# Designing an antibody Fv against ribosomal protein uS17

The target was small ribosomal subunit protein uS17 from Anaplasma phagocytophilum.

Target sequence: MSKGVLVGVVTDARRDKTVKVSVYRMVHHKVYKKIVKKCRVYSVHDEQNRCARGDVVKIREHVPISATKRWIVVDE

Starting Fv, numbered sequentially along each chain: VH: QVQLVQSGAEVKKPGSSVKVSCKASGYTSTYLIDSWVRQAPGQGLEWIGGIDLEDGATNYNAKFQGRVTITVDKSTTTAYMELSSLRSEDTAVYFCARHEEGEGLLYMIVWGQGTTVTVSS VL: DIQMTQSPSSLSASVGDRVTITCKASQSVVFLLAWYQQKPGKAPKFLIYAALLRSSGVPDRFSGSGSGTDFTLTISSLQPEDFATYFCQQFYDFLWTFGQGTKLEIK

Predicted complex (target, then binder):
Amino acid sequence: MSKGVLVGVVTDARRDKTVKVSVYRMVHHKVYKKIVKKCRVYSVHDEQNRCARGDVVKIREHVPISATKRWIVVDE
Amino acid sequence: QVQLVQSGAEVKKPGSSVKVSCKASGYTSTYLIDSWVRQAPGQGLEWIGGIDLEDGATNYNAKFQGRVTITVDKSTTTAYMELSSLRSEDTAVYFCARHEEGEGLLYMIVWGQGTTVTVSS
Amino acid sequence: DIQMTQSPSSLSASVGDRVTITCKASQSVVFLLAWYQQKPGKAPKFLIYAALLRSSGVPDRFSGSGSGTDFTLTISSLQPEDFATYFCQQFYDFLWTFGQGTKLEIK
């Protein structure tokens, strides 16, 4: 597994060269002192429109492609 | 290439306590969660609890809550699992496993070798 | 609690066979599922994560599939070293429960 890479599922692939990827992480809740699961949705660049809804993908941070896209799909 | 090394086998009497250690060797990540799992002879795997190694946040399986305490010594990167009021049913191999930083920190990627705890009179 | 039920509980197979093991969750775990291989006297070995992805060093003959409640581990051509017990585990909700295991034996 590579540092700086997140794993998520594509939840929306209807836009040209853009997919929405849901990433689940474990984080700590400082107030309750518990480990909790958190989900974050990323706008991810898919230059070749290769991703489909339901695909499990790896994503990496990149220079901003647009105002809201700072992530790209990583080849396996 | 992290290896988790656990303390040695224990033979305990009913009603006593056991404390198992789990120390990482090799590569060490900056954000780590350790889980504890046990396996009774001939049985499956049972999750006991987990701890965030950075701040000591814990989650426990309700079956063991009240009898189990999981702690961390950050200076040595060592996690401990203590089980009290031991019974013969607690005879099992106890594993620690580490959730790896990066790809979501969700999965128990690296496992210790296991510590056999035998509870008998 | 989310219950994880594996099928079959055991099976016998020969080297070269295609083997399929299933894991069913009592409620959706989305894709937050791992598979482990365990040989007698050893710790479980991390095999598949995110339902689909092979861990580093895991041979291509191992593949995972499924989402939601129904998951499958497939070994495309069984090798002598693959005889072991296989477990699934969900990471969607605490308690992070395991399936009961599937013992794969040589025929």
């Amino acid at each position: 597994m590579s540092k700086g890479v997140l794993v998520g599922v594509v939840t929306d692939a209807r836009r040209d060269k853009t997919v929405k990827v849901s990433v689940y992480r474990m984080v700590h809740h400082k107030v309750y002192k518990k480990i909790v699961k958190k989900c974050r949705v990323y706008s991810v660049h898919d230059e070749q429109n290769r991703c489909a809804r339901g695909d499990v993908v790896k994503i990496r941070e990149h220079v901003p492609i647009s105002a809201t896209k700072r992530w790209i799909v990583v080849d396996e | 290439q992290v290896q988790l090394v656990q303390s040695g086998a224990e033979v305990k009497k009913p009603g006593s306590s056991v404390k198992v250690s789990c120390k990482a060797s090799g590569y060490t990540s900056t954000y780590l969660i350790d889980s504890w799992v046990r396996q009774a002879p001939g049985q499956g795997l049972e999750w006991i609890g987990g701890i965030d190694l950075e701040d000591g946040a814990t989650n426990y399986n309700a079956k063991f809550q009240g009898r189990v305490t999981i702690t961390v010594d950050k200076s040595t990167t060592t996690a401990y699992m203590e089980l009290s009021s031991l019974r013969s049913e607690d005879t099992a191999v106890y594993f620690c496993a580490r959730h790896e930083e990066g790809e979501g920190l969700l999965y128990m990627i690296v496992w210790g070798q296991g510590t056999t705890v035998t509870v008998s009179s | 609690d989310i219950q994880m039920t594996q099928s079959p509980s055991s099976l016998s197979a020969s080297v070269g066979d295609r083997v399929t093991i299933t894991c069913k969750a009592s409620q959706s775990v989305v894709f937050l599922l791992a598979w482990y291989q365990q040989k007698p006297g050893k710790a479980p070995k991390f095999l598949i994560y995110a339902a689909l992805l092979r861990s580093s060093g895991v041979p291509d003959r191992f593949s995972g599939s499924g989402s939601g409640t129904d998951f499958t581990l497939t070994i495309s051509s069984l090798q002598p070293e693959d005889f072991a017990t296989y477990f699934c585990q969900q990471f969607y909700d605490f308690l992070w429960t395991f399936g009961q295991g599937t013992k794969l034996e040589i025929k």

All structures and effects on binding were predicted by computation, and none was measured.

## CDR-H2 and CDR-L1

The first variant carried heavy A57W, in CDR-H2, where alanine rested against target K33 and K34. It was predicted to impair binding, so the starting design remained the reference, the best design so far. Tryptophan added contacts with target H28 and I35 and a hydrogen bond to the K33 backbone, but heavy D52 and N59 lost their hold on target I35, and light W96 left target M26. The large ring may have cost its neighbours more than it contributed.

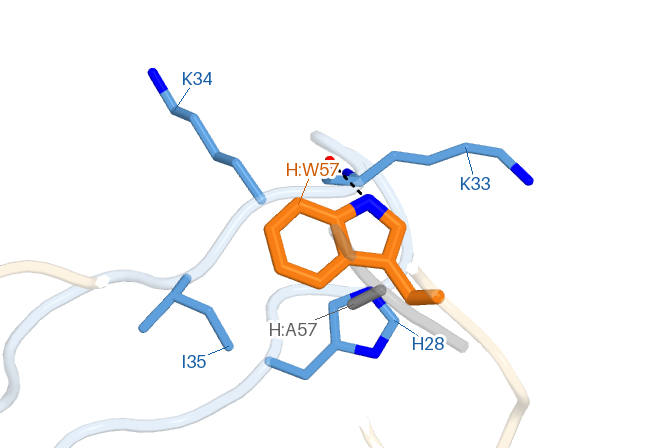
Heavy A57W is shown with the old side chain gray, the new one orange, and target H28, K33, K34 and I35 blue. In every panel, a dashed line is a polar contact in that particular model; the text counts only contacts that most of the models share.

Light F31Y added a hydroxyl to a CDR-L1 ring that lay on target G8, V9, Y24 and V56. This variant came out ahead in the prediction and became the reference. Tyrosine kept those contacts, reached target V7, and hydrogen-bonded to the backbone of target V7 and Y24. The hydroxyl probably satisfied exposed backbone groups on these strands while the ring still covered their nonpolar surface.

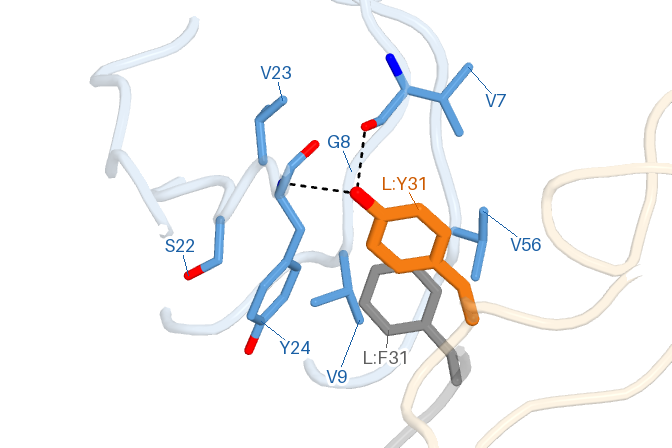
Light F31Y is shown among target V7, G8, V9, Y24 and V56.

Heavy A57D put an acid in place of the alanine beside target K33 and K34. The result was expected to be a weaker binder and was dropped. Aspartate touched only K33 and formed no salt bridge with either lysine, so its charge may have gone uncompensated.

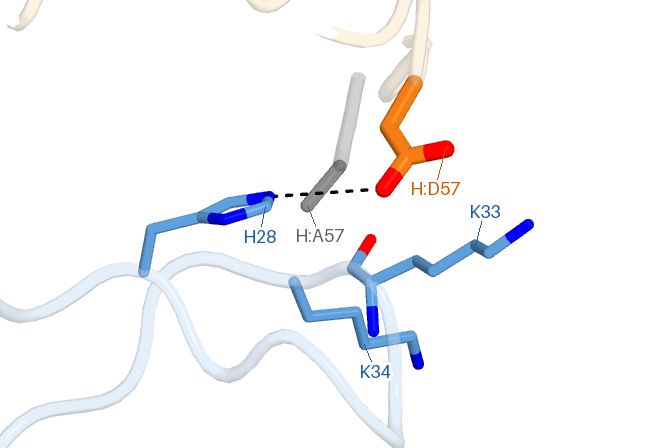
Heavy A57D appears beside target H28, K33 and K34.

Light Y31V removed the ring that spanned target V7, G8, V9, Y24 and V56. The prediction put it behind the reference. Valine reached only V9 and V56 and made neither backbone hydrogen bond, which suggested that a short hydrophobic side chain could not serve this patch.

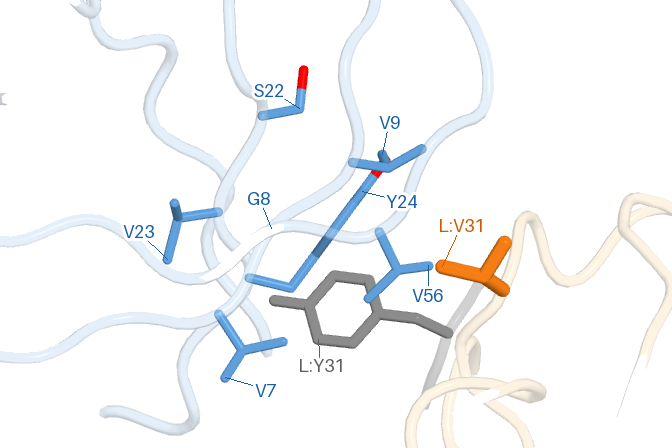
Light Y31V is drawn with target V7, G8, V9, Y24 and V56.

Light Y31M replaced the same tyrosine, bonded to the backbone of target V7 and Y24, with a flexible chain. It was predicted to impair binding severely, and tyrosine stayed. Methionine touched target G8, V9 and V56 without the hydrogen bonds, and light Y92 lost contact with target Y24. Losing the ring and hydroxyl probably hurt again, though the contacts did not fully explain why methionine fared worse than valine.

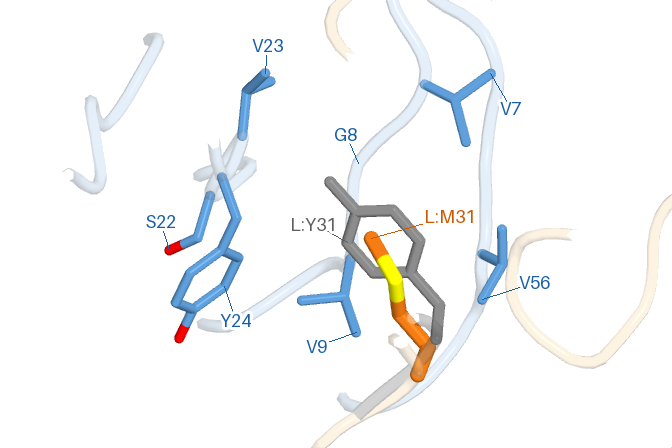
Target V7, G8, V9, Y24 and V56 surround light Y31M.

Heavy D52H changed a CDR-H2 aspartate that, in this reference, only grazed target H28 and I35. Predicted binding was essentially unchanged, and the edit was not kept. Histidine sat more closely against both residues, but that contact apparently brought no net benefit.

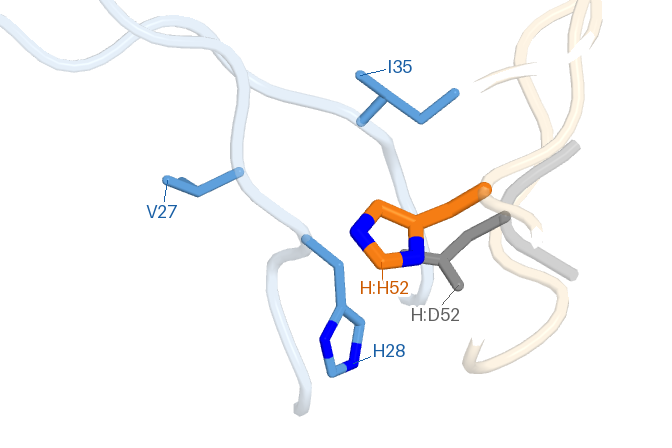
Heavy D52H is shown near target V27, H28 and I35.

## The loops around target Y24, M26, I35 and K37

Heavy L105T placed a smaller, polar residue in CDR-H3, where leucine brushed target M26. The variant came out behind in the prediction and was set aside. Threonine made only a glancing contact with target Y24, while light S67 gained a hydrogen bond to the backbone of target G54. These contacts did not explain the decline.

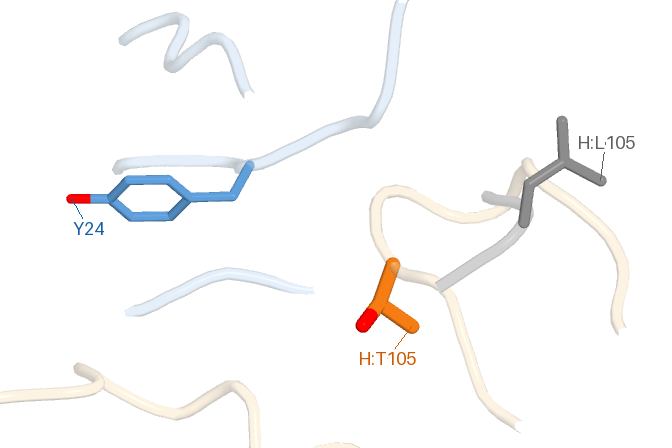
Heavy L105T is shown by target Y24, with the old binder laid onto the new pose.

Light Y92D altered a CDR-L3 tyrosine that leaned on target Y24 and K37 and bonded to K37 through its own backbone. A weaker binder was expected, so tyrosine was retained. Aspartate formed a salt bridge with K37 but gave up the packing and the hydrogen bond. Charged groups must shed water to pair, and this pair probably did not repay what was lost.

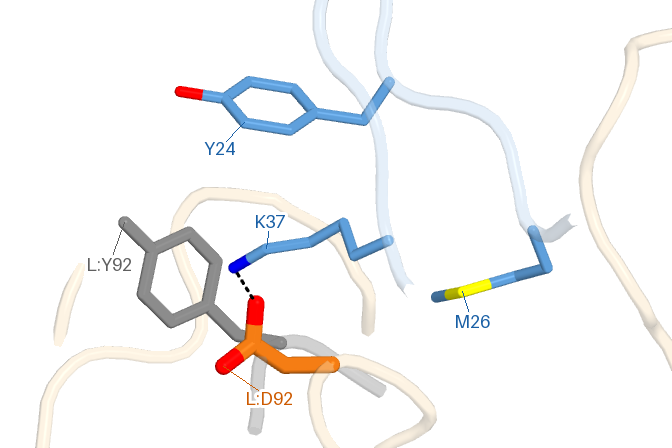
Light Y92D appears with target Y24, M26 and K37.

Heavy L105Y substituted an aromatic ring for the leucine at the edge of target M26. This edit was predicted to impair binding and was discarded. Tyrosine merely skimmed target Y24 and M26, and heavy D55 lost its packing against target H28. The extra bulk seemingly found no surface to settle on.

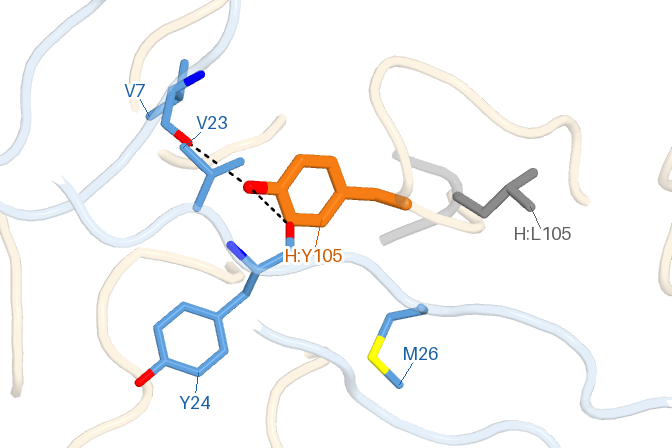
Heavy L105Y is drawn alongside target V7, V23, Y24 and M26.

Heavy I51S shortened a CDR-H2 residue in marginal contact with target I35. In the prediction it fell behind the reference, which stood. Serine touched I35 just as faintly, so the interface offered no explanation; isoleucine may instead have supported the loop from within.

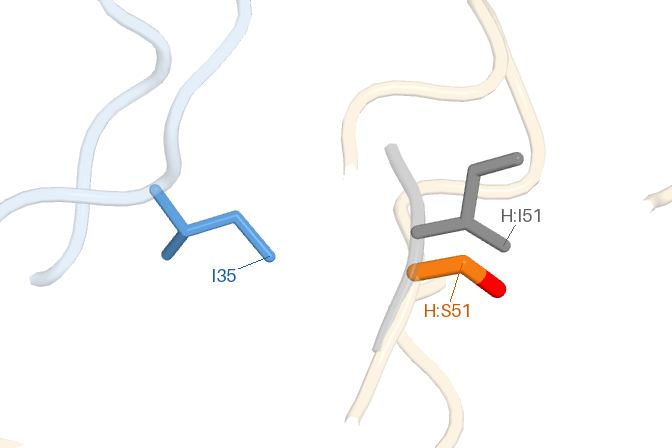
Heavy I51S is shown with target I35.

Heavy G50L gave a side chain to the neighbouring glycine, which also scarcely met target I35. The variant came out level in the prediction and was not adopted. Leucine found no consistent target contact, which probably explained its lack of effect.

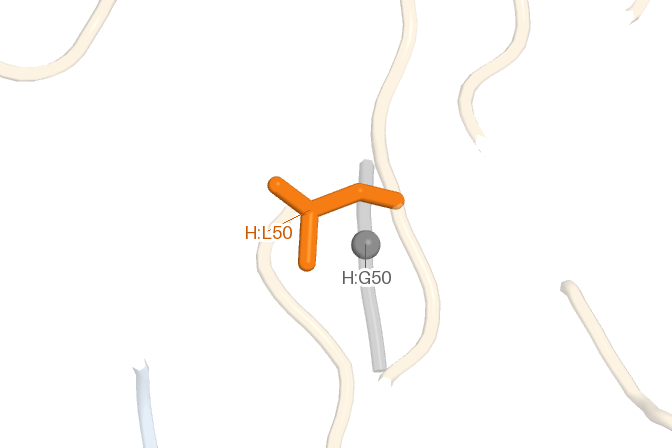
Heavy G50L is shown with no target residue close enough to be drawn.

## CDR-H3 and the light chain along the target's strands

Heavy E103Y changed a CDR-H3 glutamate that had no stable target contact in the reference, although in the starting design it had touched target M1, V5 and V7 and paired with K58. The edit was predicted to improve binding, and it joined light F31Y in a new reference. Tyrosine lay across target V5, L6 and V7, a hydrophobic stretch likely to suit a ring better than a charge. Elsewhere, heavy L105 settled against target Y24 and R25, and light S67 bonded to the backbone of target G54.

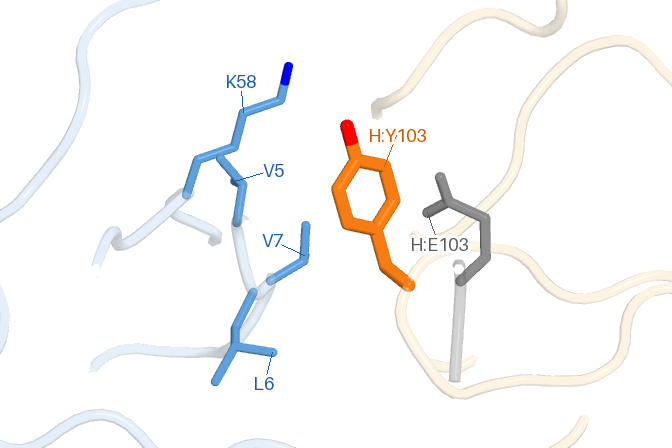
Heavy E103Y appears beside target V5, L6, V7 and K58.

Light V30I lengthened a CDR-L1 valine that touched target Y24. This variant was expected to be a weaker binder and was dropped. Isoleucine still met Y24, but heavy L105 and light L32 no longer did, and light D93 lost its salt bridge with target K37. Even one added carbon may have crowded the residues sharing this site.

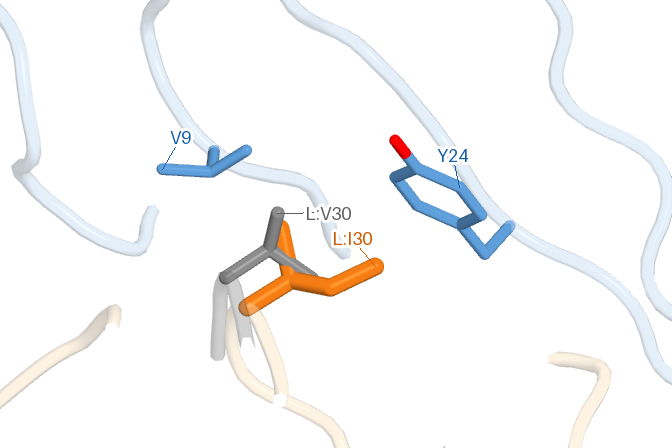
Light V30I is drawn with target V9 and Y24.

Light Y92L exchanged the ring lying against target Y24 and K37 for a branched aliphatic group. It came out behind in the prediction, leaving the reference in place. Leucine kept the packing and backbone hydrogen bond with K37 but missed Y24, and the light D93 salt bridge disappeared. As with aspartate, failure to reach target Y24 was a plausible cause.

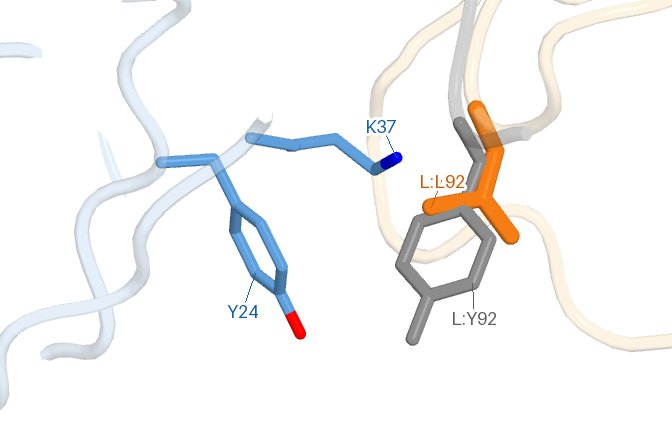
Light Y92L is shown next to target Y24 and K37.

Light L53I moved the branch point of a CDR-L2 side chain resting on target V7 and K58. It made no appreciable difference to predicted binding, and leucine stayed. Isoleucine held the same partners, although heavy L105 slipped off target Y24. The site appeared to accept either shape.

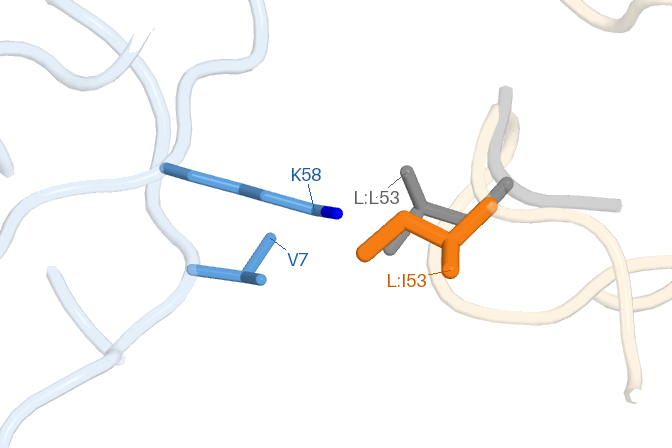
Target V7 and K58 are drawn with light L53I.

Light L32F enlarged a CDR-L1 residue in contact with target Y24 and K37. The variant was expected to be a far weaker binder and was rejected. Phenylalanine kept both partners and added target M26, but heavy Y103 lost target L6, heavy L105 lost target R25, and the light D93 salt bridge broke. A ring here probably shifted the fit of both chains.

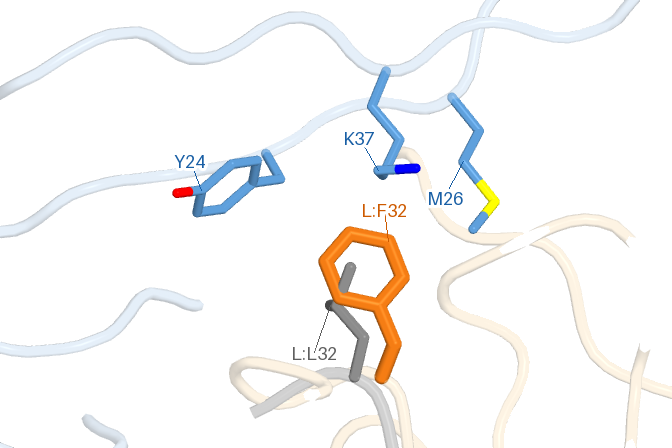
Light L32F appears among target Y24, M26 and K37.

Heavy L105T was tried again, now with heavy Y103 present and the leucine resting on target Y24 and R25. This time predicted binding stayed about the same, and the edit was not carried forward. Threonine only brushed target M26, and heavy Y103 lost target V5 and L6, while CDR-H2 gained contacts with target K34 and I35. Those changes may have offset each other, and the effect of the edit evidently depended on its background.

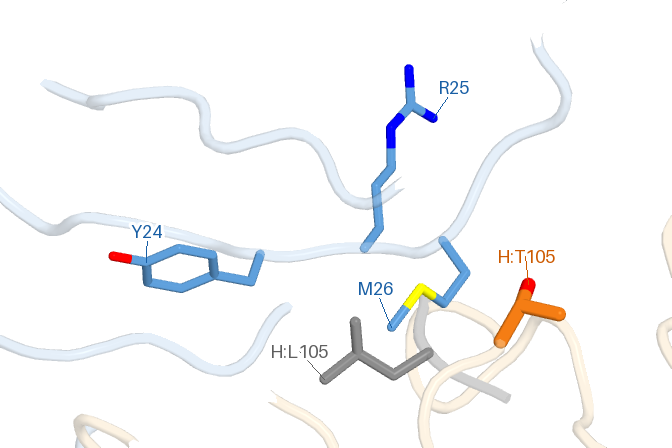
Heavy L105T is shown beside target Y24, R25 and M26.

Light Y92W put a larger aromatic group where tyrosine met target Y24 and K37. The prediction placed it level with the reference, which was retained. Tryptophan preserved both contacts and the backbone hydrogen bond, supporting the inference that this position needed a ring broad enough to span the two residues.

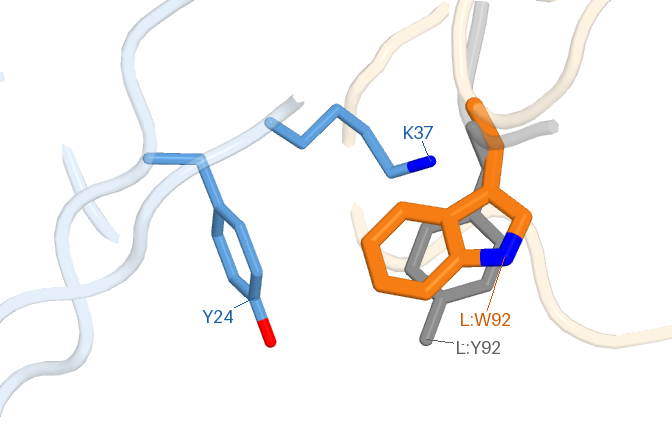
Light Y92W is drawn with target Y24 and K37.

## The whole interface

The best design combined light F31Y with heavy E103Y. It came out far ahead of the start in the prediction, and its interface was modelled with moderate confidence.

Final Fv: VH: QVQLVQSGAEVKKPGSSVKVSCKASGYTSTYLIDSWVRQAPGQGLEWIGGIDLEDGATNYNAKFQGRVTITVDKSTTTAYMELSSLRSEDTAVYFCARHEEGYGLLYMIVWGQGTTVTVSS VL: DIQMTQSPSSLSASVGDRVTITCKASQSVVYLLAWYQQKPGKAPKFLIYAALLRSSGVPDRFSGSGSGTDFTLTISSLQPEDFATYFCQQFYDFLWTFGQGTKLEIK

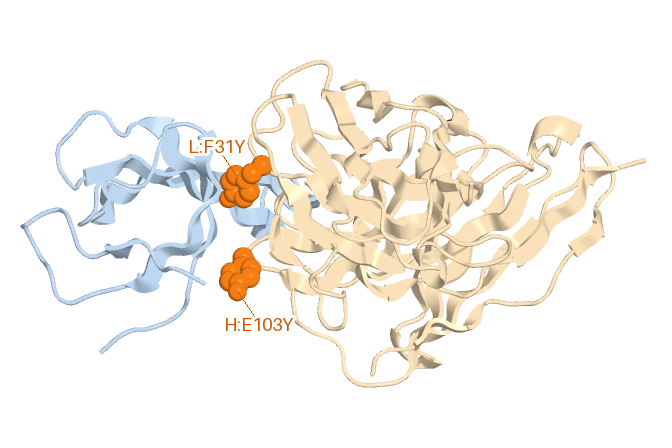
The final complex is shown with the target pale blue, the binder pale orange, and the side chains from light F31Y and heavy E103Y as orange spheres.

The predictions favored aromatic rings laid on the target's hydrophobic surface. Light 31 did best as tyrosine, covering target V7 to V9, Y24 and V56 while bonding to the backbone. Heavy 103 did better as tyrosine than as glutamate, lying along target V5 to V7. Light 92 accepted tyrosine or tryptophan across target Y24 and K37, and light 53 accepted leucine or isoleucine.

Around these positions, the predictions favored keeping the compact light V30 and L32, the salt bridge from light D93 to target K37, and heavy I51, A57 and L105. They argued against extra bulk at light 30 or 32, removal of the ring at light 31 or 92, and aspartate at heavy 57 or light 92, despite the nearby target lysines. No CDR-H2 edit improved predicted binding, and added contact did not help when it came at the expense of the surrounding fit.